# Side-chain changes in a minibinder against a Caldilineaceae thioredoxin

The binder covered a helical face of thiol reductase thioredoxin from Caldilineaceae, where small and aromatic side chains lay between polar and charged ones, together with a neighbouring loop and part of the N-terminal extension.

Target sequence: MFDQLKKRLGIGRLPQKPHQETETASSPQSPSIVDVTDADFESVVLQSSLPAVVDFWAEWCQPCQVMSAYVSFLAKEYAGRLLVAALDTDENPQTPAHYHVMGLPTLLLLRNGEEVDRIVGVVGYEELKTRVEALLGRS

The 66-residue, two-helix binder began as: DENLTFDDFEDYYYQRALSYYVKLLRALRKRGRRGDFTEEDERLEDRLIEDMMYLYYAYERRRRLL

Here is the predicted structure of the unmutated complex.
């Protein structure tokens, strides 16, 4: 399945995980991306002290998979400065309705509990990073 | 899609690879929601994201050279 893709892209092996990349932080074992629901969206996202990106997705939405991958990159590159959350719109219909999420994929970018930007559809990761840098307040 | 090109063909395989990794990451997040997220799950999560980032940069590099 991936072997043909690897050959076409010139990838021989997947990289090995680096040693000593993460020192023993006292943080609990938790995913880099927070699953949120209609029940906890306010407490987790709106009351966060960090700016947030929320990935609205659904299993039937093929392009959502690409944006969700880029969102996972954000979670690693901006750890500690950005809350990255994901919400399954089929299982959690109230939050998308409240924010008038009309198409998928949609990313909401929030600061201080307020939406300040949104991205509808697929954009490249470099554009996504540019929007996140603006969210973080850099000019 | 009736508008497929050879660039669409490469995009198709790239998107399928990302979809595979994303579905595994979603399964790992469910373990975190249940309180079952372990150090092994964290290491796997890191590996999956690193693999996708490597794939992404290799794909973008190839497209820029074409």
């Amino acid at each position: 399945m991936f072997d043909q893709l690897k050959k076409r892209l010139g990838i021989g092996r997947l990289p090995q995980k680096p040693h000593q990349e993460t020192e023993t932080a006292s943080s609990p074992q938790s995913p880099s991306i927070v699953d949120v629901t209609d029940a906890d969206f306010e407490s987790v996202v709106l009351q966060s002290s960090l700016p947030a990106v929320v990935d609205f997705w659904a299993e039937w939405c093929q392009p959502c998979q690409v944006m969700s991958a880029y969102v996972s990159f954000l979670a690693k590159e901006y750890a500690g400065r950005l809350l990255v959350a994901a919400l399954d719109t089929d299982e959690n219909p109230q939050t998308p309705a409240h924010y008038h999420v009309m198409g998928l994929p949609t990313l909401l970018l929030l600061r201080n509990g307020e939406e300040v930007d949104r991205i509808v559809g697929v954009v490249g990761y470099e554009e996504l990073k540019t929007r996140v840098e603006a969210l973080l307040g850099r000019s | 899609d009736e508008n497929l090109t050879f660039d669409d063909f490469e995009d198709y395989y790239y998107q399928r690879a990302l979809s595979y990794y994303v579905k595994l990451l979603r399964a790992l997040r469910k373990r975190g929601r249940r309180g079952d997220f372990t150090e092994e799950d964290e290491r796997l999560e890191d590996r999956l994201i690193e693999d996708m980032m490597y794939l992404y940069y290799a794909y973008e590099r190839r497209r820029r050279l074409l």

Structures and outcomes alike were computed: a prediction, not an assay, decided each comparison. Each design was compared with the parent sequence, the best one up to that point. Target residues are marked as such, and all others belong to the binder.

## Design 1

Per the model, binding moved upward after Q15E+G32A+R62L. R62 had hydrogen-bonded to the backbone of target R8 and touched target L9, but it also brought two positive charges together. L62 made no lasting contact, A32 settled against target P31, and position 15 stayed marginal. Relief of repulsion or the added methyl group may have helped. This design became the parent sequence.

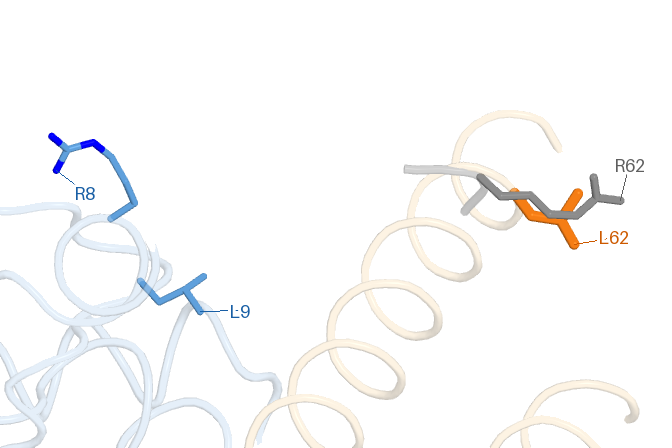
R62L near target R8 and L9, with the old side chain gray, the new one orange and target residues blue. Each close-up shows one of several predicted models, with close polar atoms joined by dashes; the text goes by what most predictions agree on, which may be fewer bonds.

## Design 2

With Y14D+L18P+R29L+E50Q, predicted binding went down sharply. The binder could not be placed reliably. In the parent sequence, Y14 hydrogen-bonded to target Y70, L18 lay against target V66 and A69, and R29 and E50 formed salt bridges with target D35 and K76, respectively. Disturbing so many contacts at once probably outweighed any gain, and the mutations were dropped.

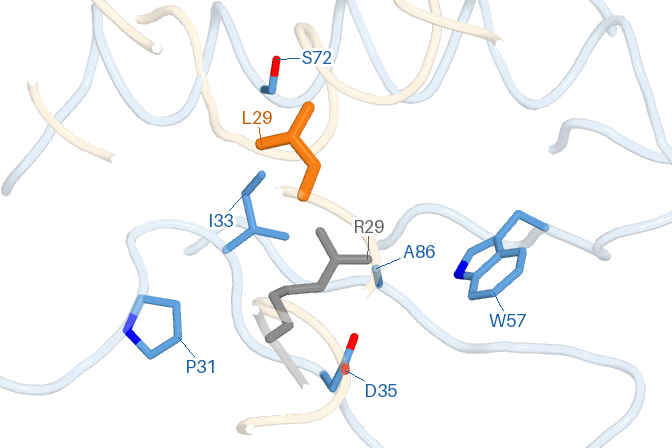
R29L laid onto the parent pose, near target P31, I33 and D35.

## Design 3

Here L18F+S19H+K23P+E39N kept predicted binding about steady. The larger F18 reached target A69, Y70 and F73, and H19 hydrogen-bonded to target Q65, while R26 lost its bond to that residue as the binder shifted. Positions 23 and 39 stayed peripheral, and even a proline within the helix was tolerated. Gains and losses may have cancelled; the parent sequence stood.

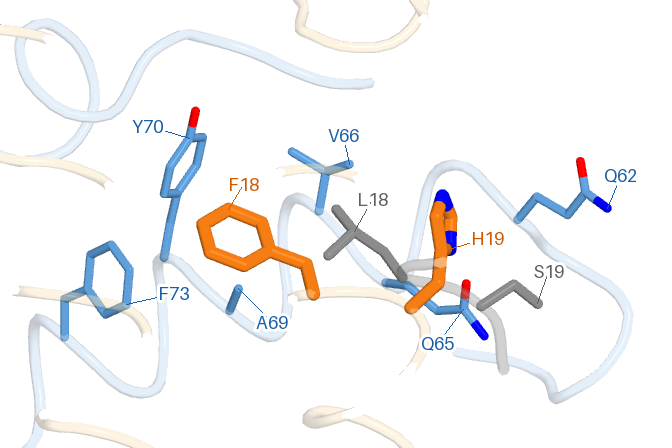
L18F and S19H with target Q65, V66, A69, Y70 and F73.

## Design 4

Edited by E45N+D46T+E50Y+Y57L, the binder was expected to bind about as strongly. N45 still met target P31 but lacked the glutamate's hydrogen bonds to target S32. The salt bridges from D46 and E50 to target K76 gave way to a hydrogen bond and packing from T46, which may have compensated. L57 sat clear of the target. Nothing was carried forward.

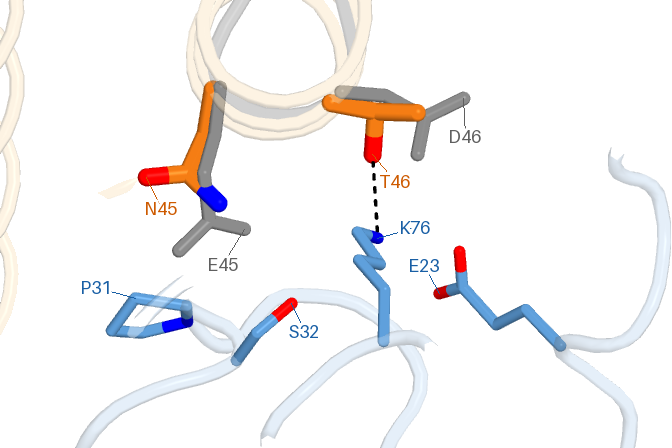
E45N and D46T near target P31, S32 and K76, with the old binder laid onto the new pose.

## Design 5

By the model's reckoning, the S19H+R26L+I49E+Y56L variant was a far weaker binder than the parent sequence. No dependable complex emerged. R26 had lain against target W57 and made polar contacts with target E59, Q65 and S68, which leucine cannot reproduce. I49 and Y56 had both covered target F73, so a charge and a smaller side chain plausibly suited that patch poorly. The design was set aside.

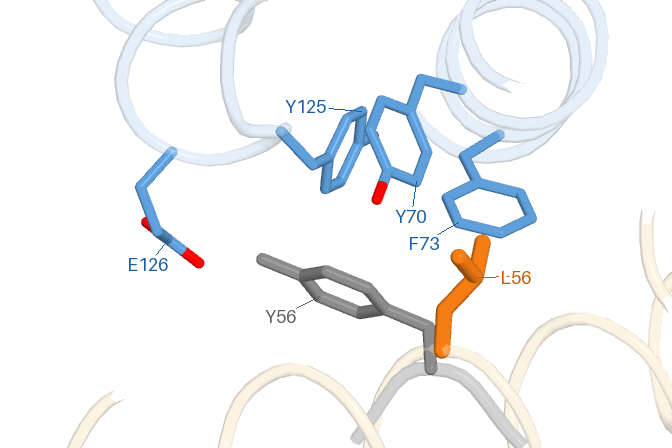
Y56L laid onto the parent pose, near target Y70, F73 and Y125.

## Design 6

Per the model, binding moved far downward after L18V+R26Y+R29M+I49E. The binder's position was left uncertain. The mutations removed the arginines at 26 and 29 that paired with target E59 and D35, shortened L18, and again put a carboxylate where I49 had met target S72, F73 and K76. Burying that charge may have been costly, although its effect was not isolated. The parent sequence was retained.

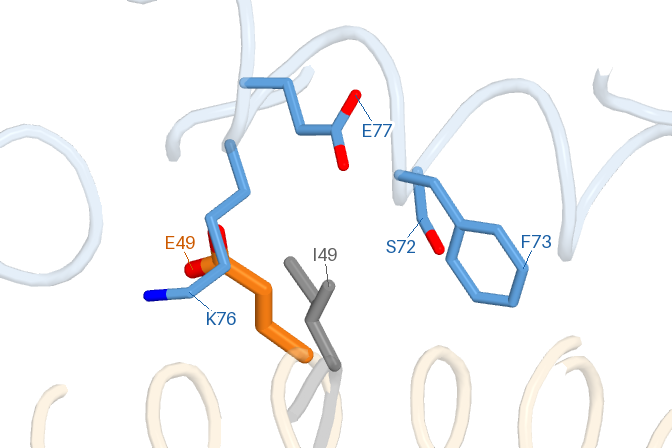
I49E laid onto the parent pose, near target S72, F73, K76 and E77.

## Design 7

With E15V+L18M+F37M, predicted binding went down. V15 gained contact with target V66, but M18 only grazed the helix that L18 had rested on. M37 gave up the phenylalanine's hold on target Q29, S30 and P31, and both R29 and A32 left that proline. A flexible methionine apparently replaced a flat ring or branched side chain poorly. None of the mutations was kept.

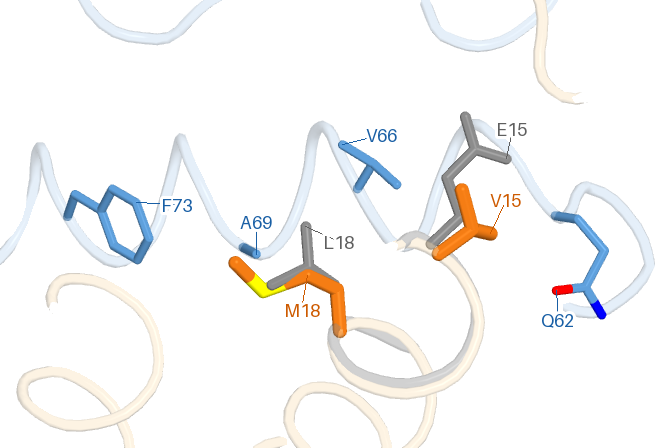
L18M and E15V near target V66, A69 and F73, with the old binder laid onto the new pose.

## Design 8

Here D46M+M52Q+Y57L lowered predicted binding greatly. M46 could not form the salt bridge to target K76, and R29 lost its own to target D35. Q52 still touched target A69 and F73, but with a polar amide on a nonpolar surface. Since Y57L had been tolerated in design 4, the other two mutations were the likelier causes. The parent sequence stood.

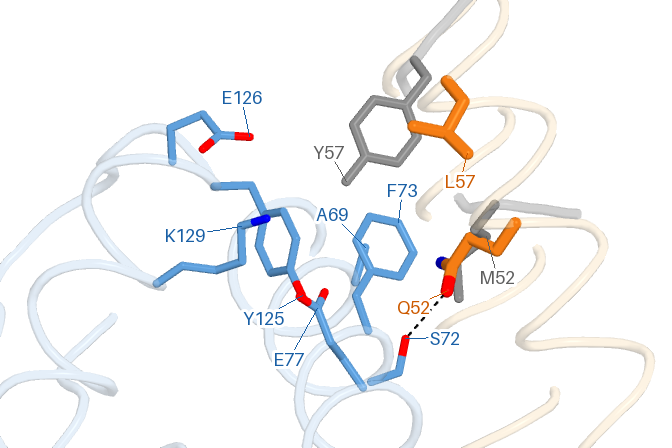
M52Q and Y57L with target A69, F73, E77 and Y125.

## Design 9

Edited by E10T+S19A+M53Y+L55I, the binder was expected to bind more strongly. A19 met target Q65 and Y53 met target F73, as their predecessors had, while positions 10 and 55 remained without lasting contact. The binder shifted, and an aromatic partner may have suited target F73, but the contacts did not explain the gain. This design became the parent sequence.

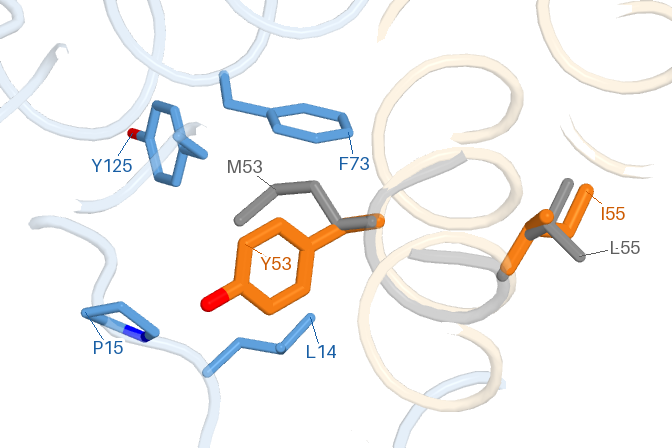
M53Y and L55I near target L14, P15, F73 and Y125, with the old binder laid onto the new pose.

## Design 10

By the model's reckoning, the Y14V+R33K+E45L+E50V variant was a much weaker binder than the parent sequence. V14 lost the hydrogen bond to target Y70, K33 the salt bridge to target D35, and L45 the contacts with target P31, S32 and K76. New contacts from V50 and Y21 along the target helix apparently could not offset these largely polar losses. The design was discarded.

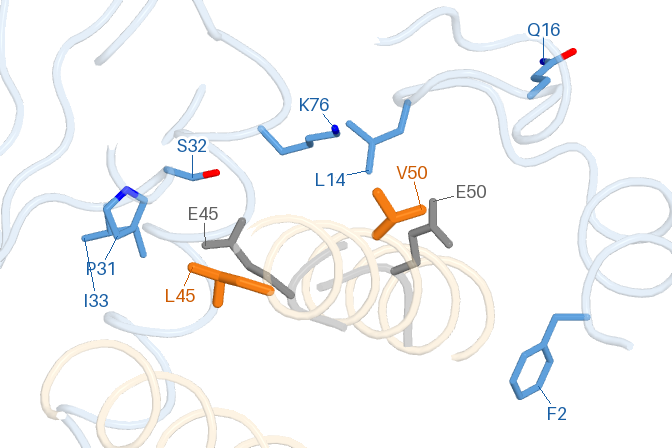
E45L and E50V with target Q16, P31, S32 and K76.

## Design 11

Per the model, binding moved steeply downward after V22Y+R33H+D46E. V22 had fitted against target S68 and A69, whereas Y22 met only the serine. Its bulk may have displaced the helix, since R26 lost its hydrogen bonds to target Q65 and S68, pairing instead with target E59. The salt bridges from positions 33 and 46 also disappeared. The parent sequence was unchanged.

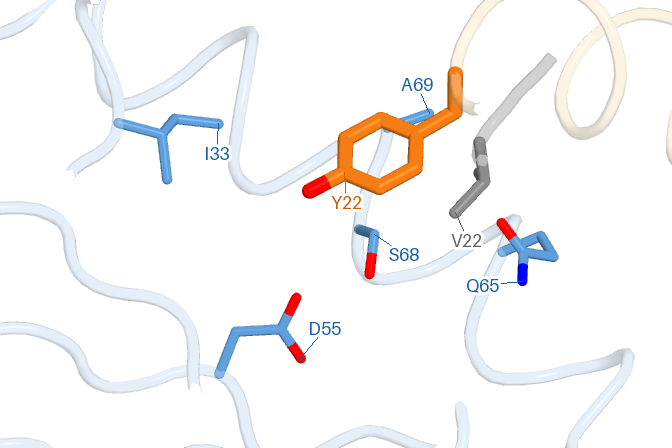
V22Y with target Q65, S68 and A69.

## Design 12

With L18K+A32R+E50A+Y53H, predicted binding went down markedly. The model found no convincing arrangement. Long cationic side chains replaced L18, which had covered target V66 and A69, and A32, which had touched target P31, while a more polar ring replaced Y53 beside target F73. These nonpolar sites probably accommodated charge badly. Nothing was carried forward.

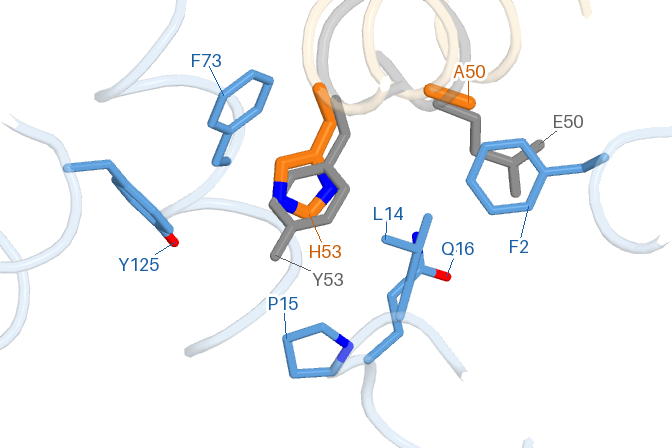
Y53H and E50A laid onto the parent pose, near target Q16, F73 and Y125.

## Design 13

Here L25Y+R29F+E45Y lowered predicted binding. Y25 added packing against target I33, S68 and S72 and a backbone hydrogen bond, and both F29 and Y45 stayed on the target loop. However, the salt bridges from position 29 to target D35 and from 45 to target K76 were gone. Extra aromatic contact seemingly did not repay those losses or the accompanying shift, and the parent sequence stood.

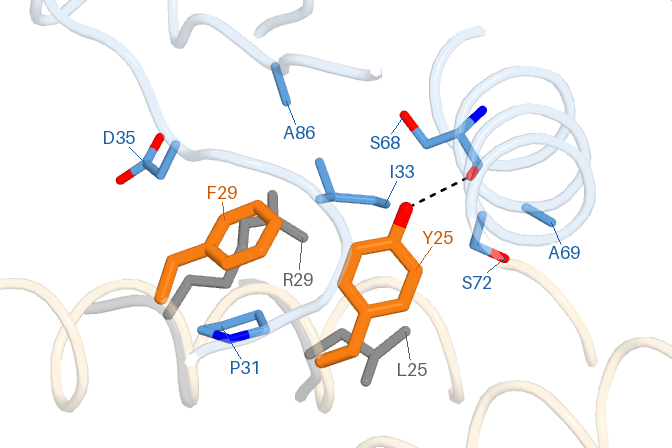
R29F and L25Y with target P31, I33, D35, S68 and S72.

## Design 14

Edited by A19Y+K30N+E45K, the binder was expected to bind far less strongly. Y19 gained a hydrogen bond to target E59, and position 30 had little contact to lose. K45 only brushed target P31 and S32, without the glutamate's hydrogen bonds or salt bridge. As neutral asparagine had been tolerated there, a positive charge near target K76 was a plausible cause. The mutations were dropped.

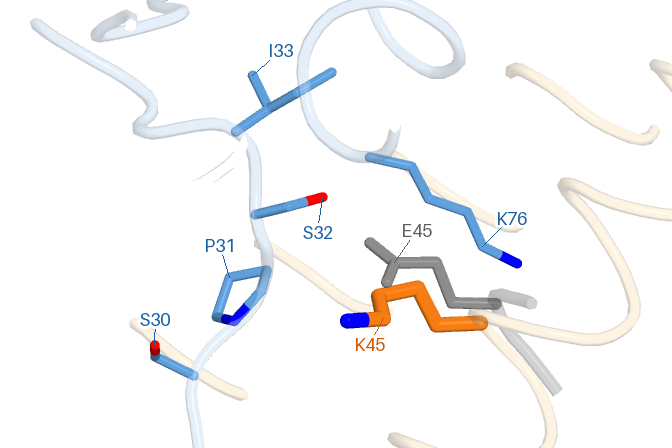
E45K with target P31, S32 and K76.

## Design 15

By the model's reckoning, the R26K+E50G+M52S+Y54I variant was a far weaker binder than the parent sequence. The binder moved, and none of the new residues held a contact. K26 kept the charge but left target W57, Q65 and S68, suggesting that arginine's flat, hydrogen-bonding guanidinium mattered. S52 lost target A69 and F73, and I54 lost target I11. The parent sequence was retained.

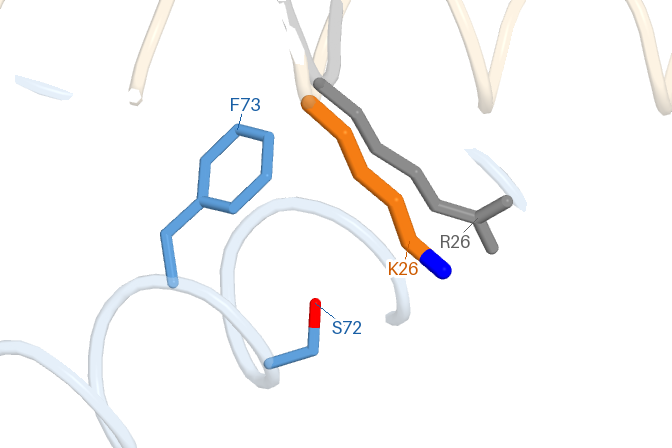
R26K with target S72 and F73, the old binder laid onto the new pose.

## Design 16

Per the model, binding moved far downward after R26Y+E39N+I49Q+M52D. No trustworthy placement was obtained. Besides removing R26, the design made I49 polar and M52 charged, although both had lain against target F73. Loss of this hydrophobic cover plausibly contributed, whereas E39N had been tolerated in design 3. The design was set aside.

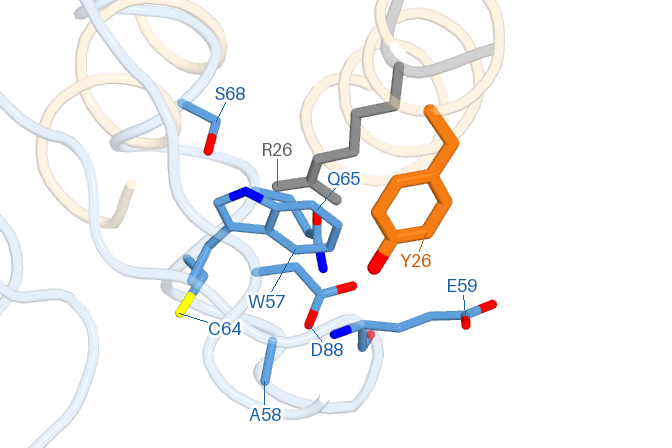
R26Y laid onto the parent pose, near target W57, E59, Q65 and S68.

## Design 17

With R26Y+D46N+Y56N, predicted binding went down sharply. Y26 retained target W57 and S68 but not target Q65, and N46 offered target K76 a hydrogen bond in place of a salt bridge. The short N56 reached target Y70 and F73 but no longer target Y125, and R29 lost its pairing with target D35. These partial losses probably added up. The parent sequence stood.

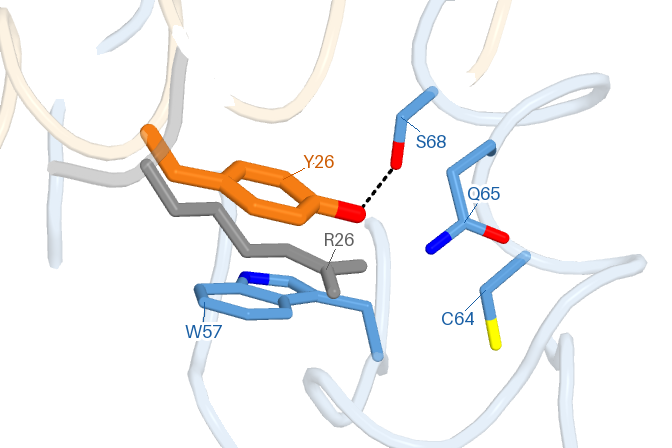
R26Y with target W57, C64, Q65 and S68.

## Design 18

Here E15K+F37L+A58M lowered predicted binding. M58 gained contact with target I11, but K15 largely withdrew from target V66, and L37 lost target Q29, S30 and P31. As in design 7, R29 also slipped off target P31, suggesting that the ring at position 37 helped seat this end of the binder. None of the mutations was kept.

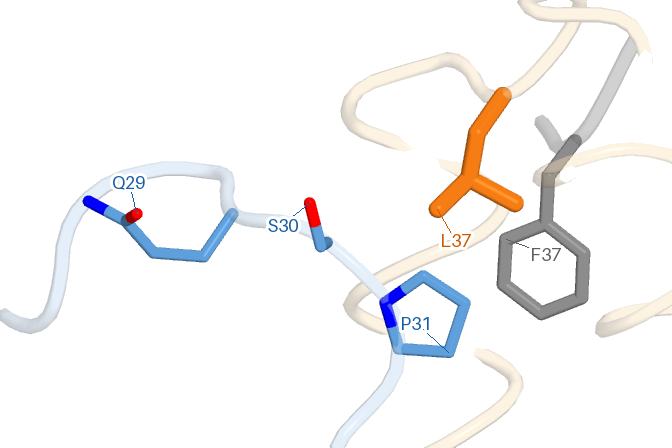
F37L with target Q29, S30 and P31.

## Design 19

Edited by R29L+R33Y+E42D, the binder was expected to bind about as strongly. Both salt bridges to target D35 were lost, but L29 still touched target I33, and Y33 lay over target D35 while hydrogen-bonding to target T37 and D40. D42 met target Q29, whereas E42 had sat near the like-charged target E23. These contacts apparently substituted for the ion pairs, so R29L alone was unlikely to explain design 2. The parent sequence was retained.

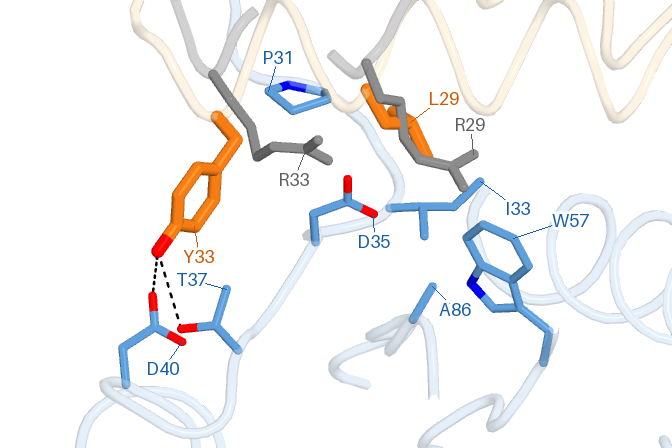
R29L and R33Y with target I33, D35, T37 and D40.

## What the predictions favored

Design 9 was the best overall, carrying E10T+Q15E+S19A+G32A+M53Y+L55I+R62L. Its interface was modelled with confidence, and it was predicted to bind more strongly than the starting design.

Final sequence: DENLTFDDFTDYYYERALAYYVKLLRALRKRARRGDFTEEDERLEDRLIEDMYYIYYAYERLRRLL

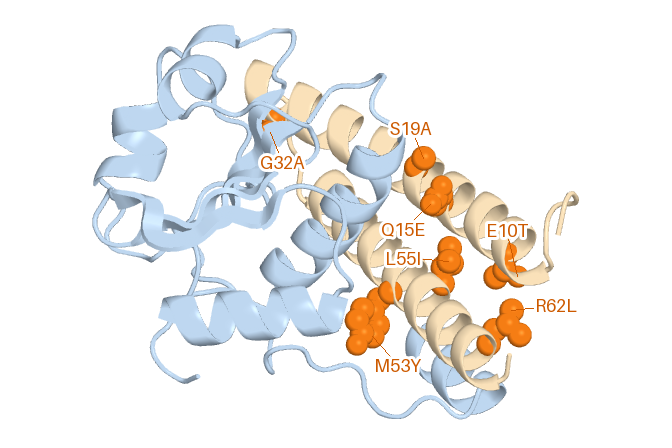
The final complex, with the target pale blue, the binder pale orange and side chains that differ from the start as orange spheres.

Because mutations always came in groups, preferences at single positions remained inferences. The predictions favored a hydrophobic core over the target helix, with I49, M52, Y53 and Y56 around target F73, leucine or phenylalanine at 18, and a compact V22 against target S68 and A69. Beside this core they favored Y14, bonded to target Y70, and R26, which joined target W57, Q65 and S68. Every design that replaced R26 fared far worse, even with lysine.

At the target loop, the predictions favored an aromatic F37 on target P31 and a hydrogen-bonding E45 by target S32, with D46 pairing with target K76. Neutral polar residues were tolerated at 45 and 46 when introduced together. Target D35 could be met by R29 and R33, or about equally well with leucine at 29 and tyrosine at 33.

The changes to avoid, by these predictions, were polar or charged residues at 18, 49 and 52, bulk at 22, a positive charge at 45, and loss of the rings at 14, 37 and 56. Both predicted gains came from designs that preserved the central contacts and changed the residues around them.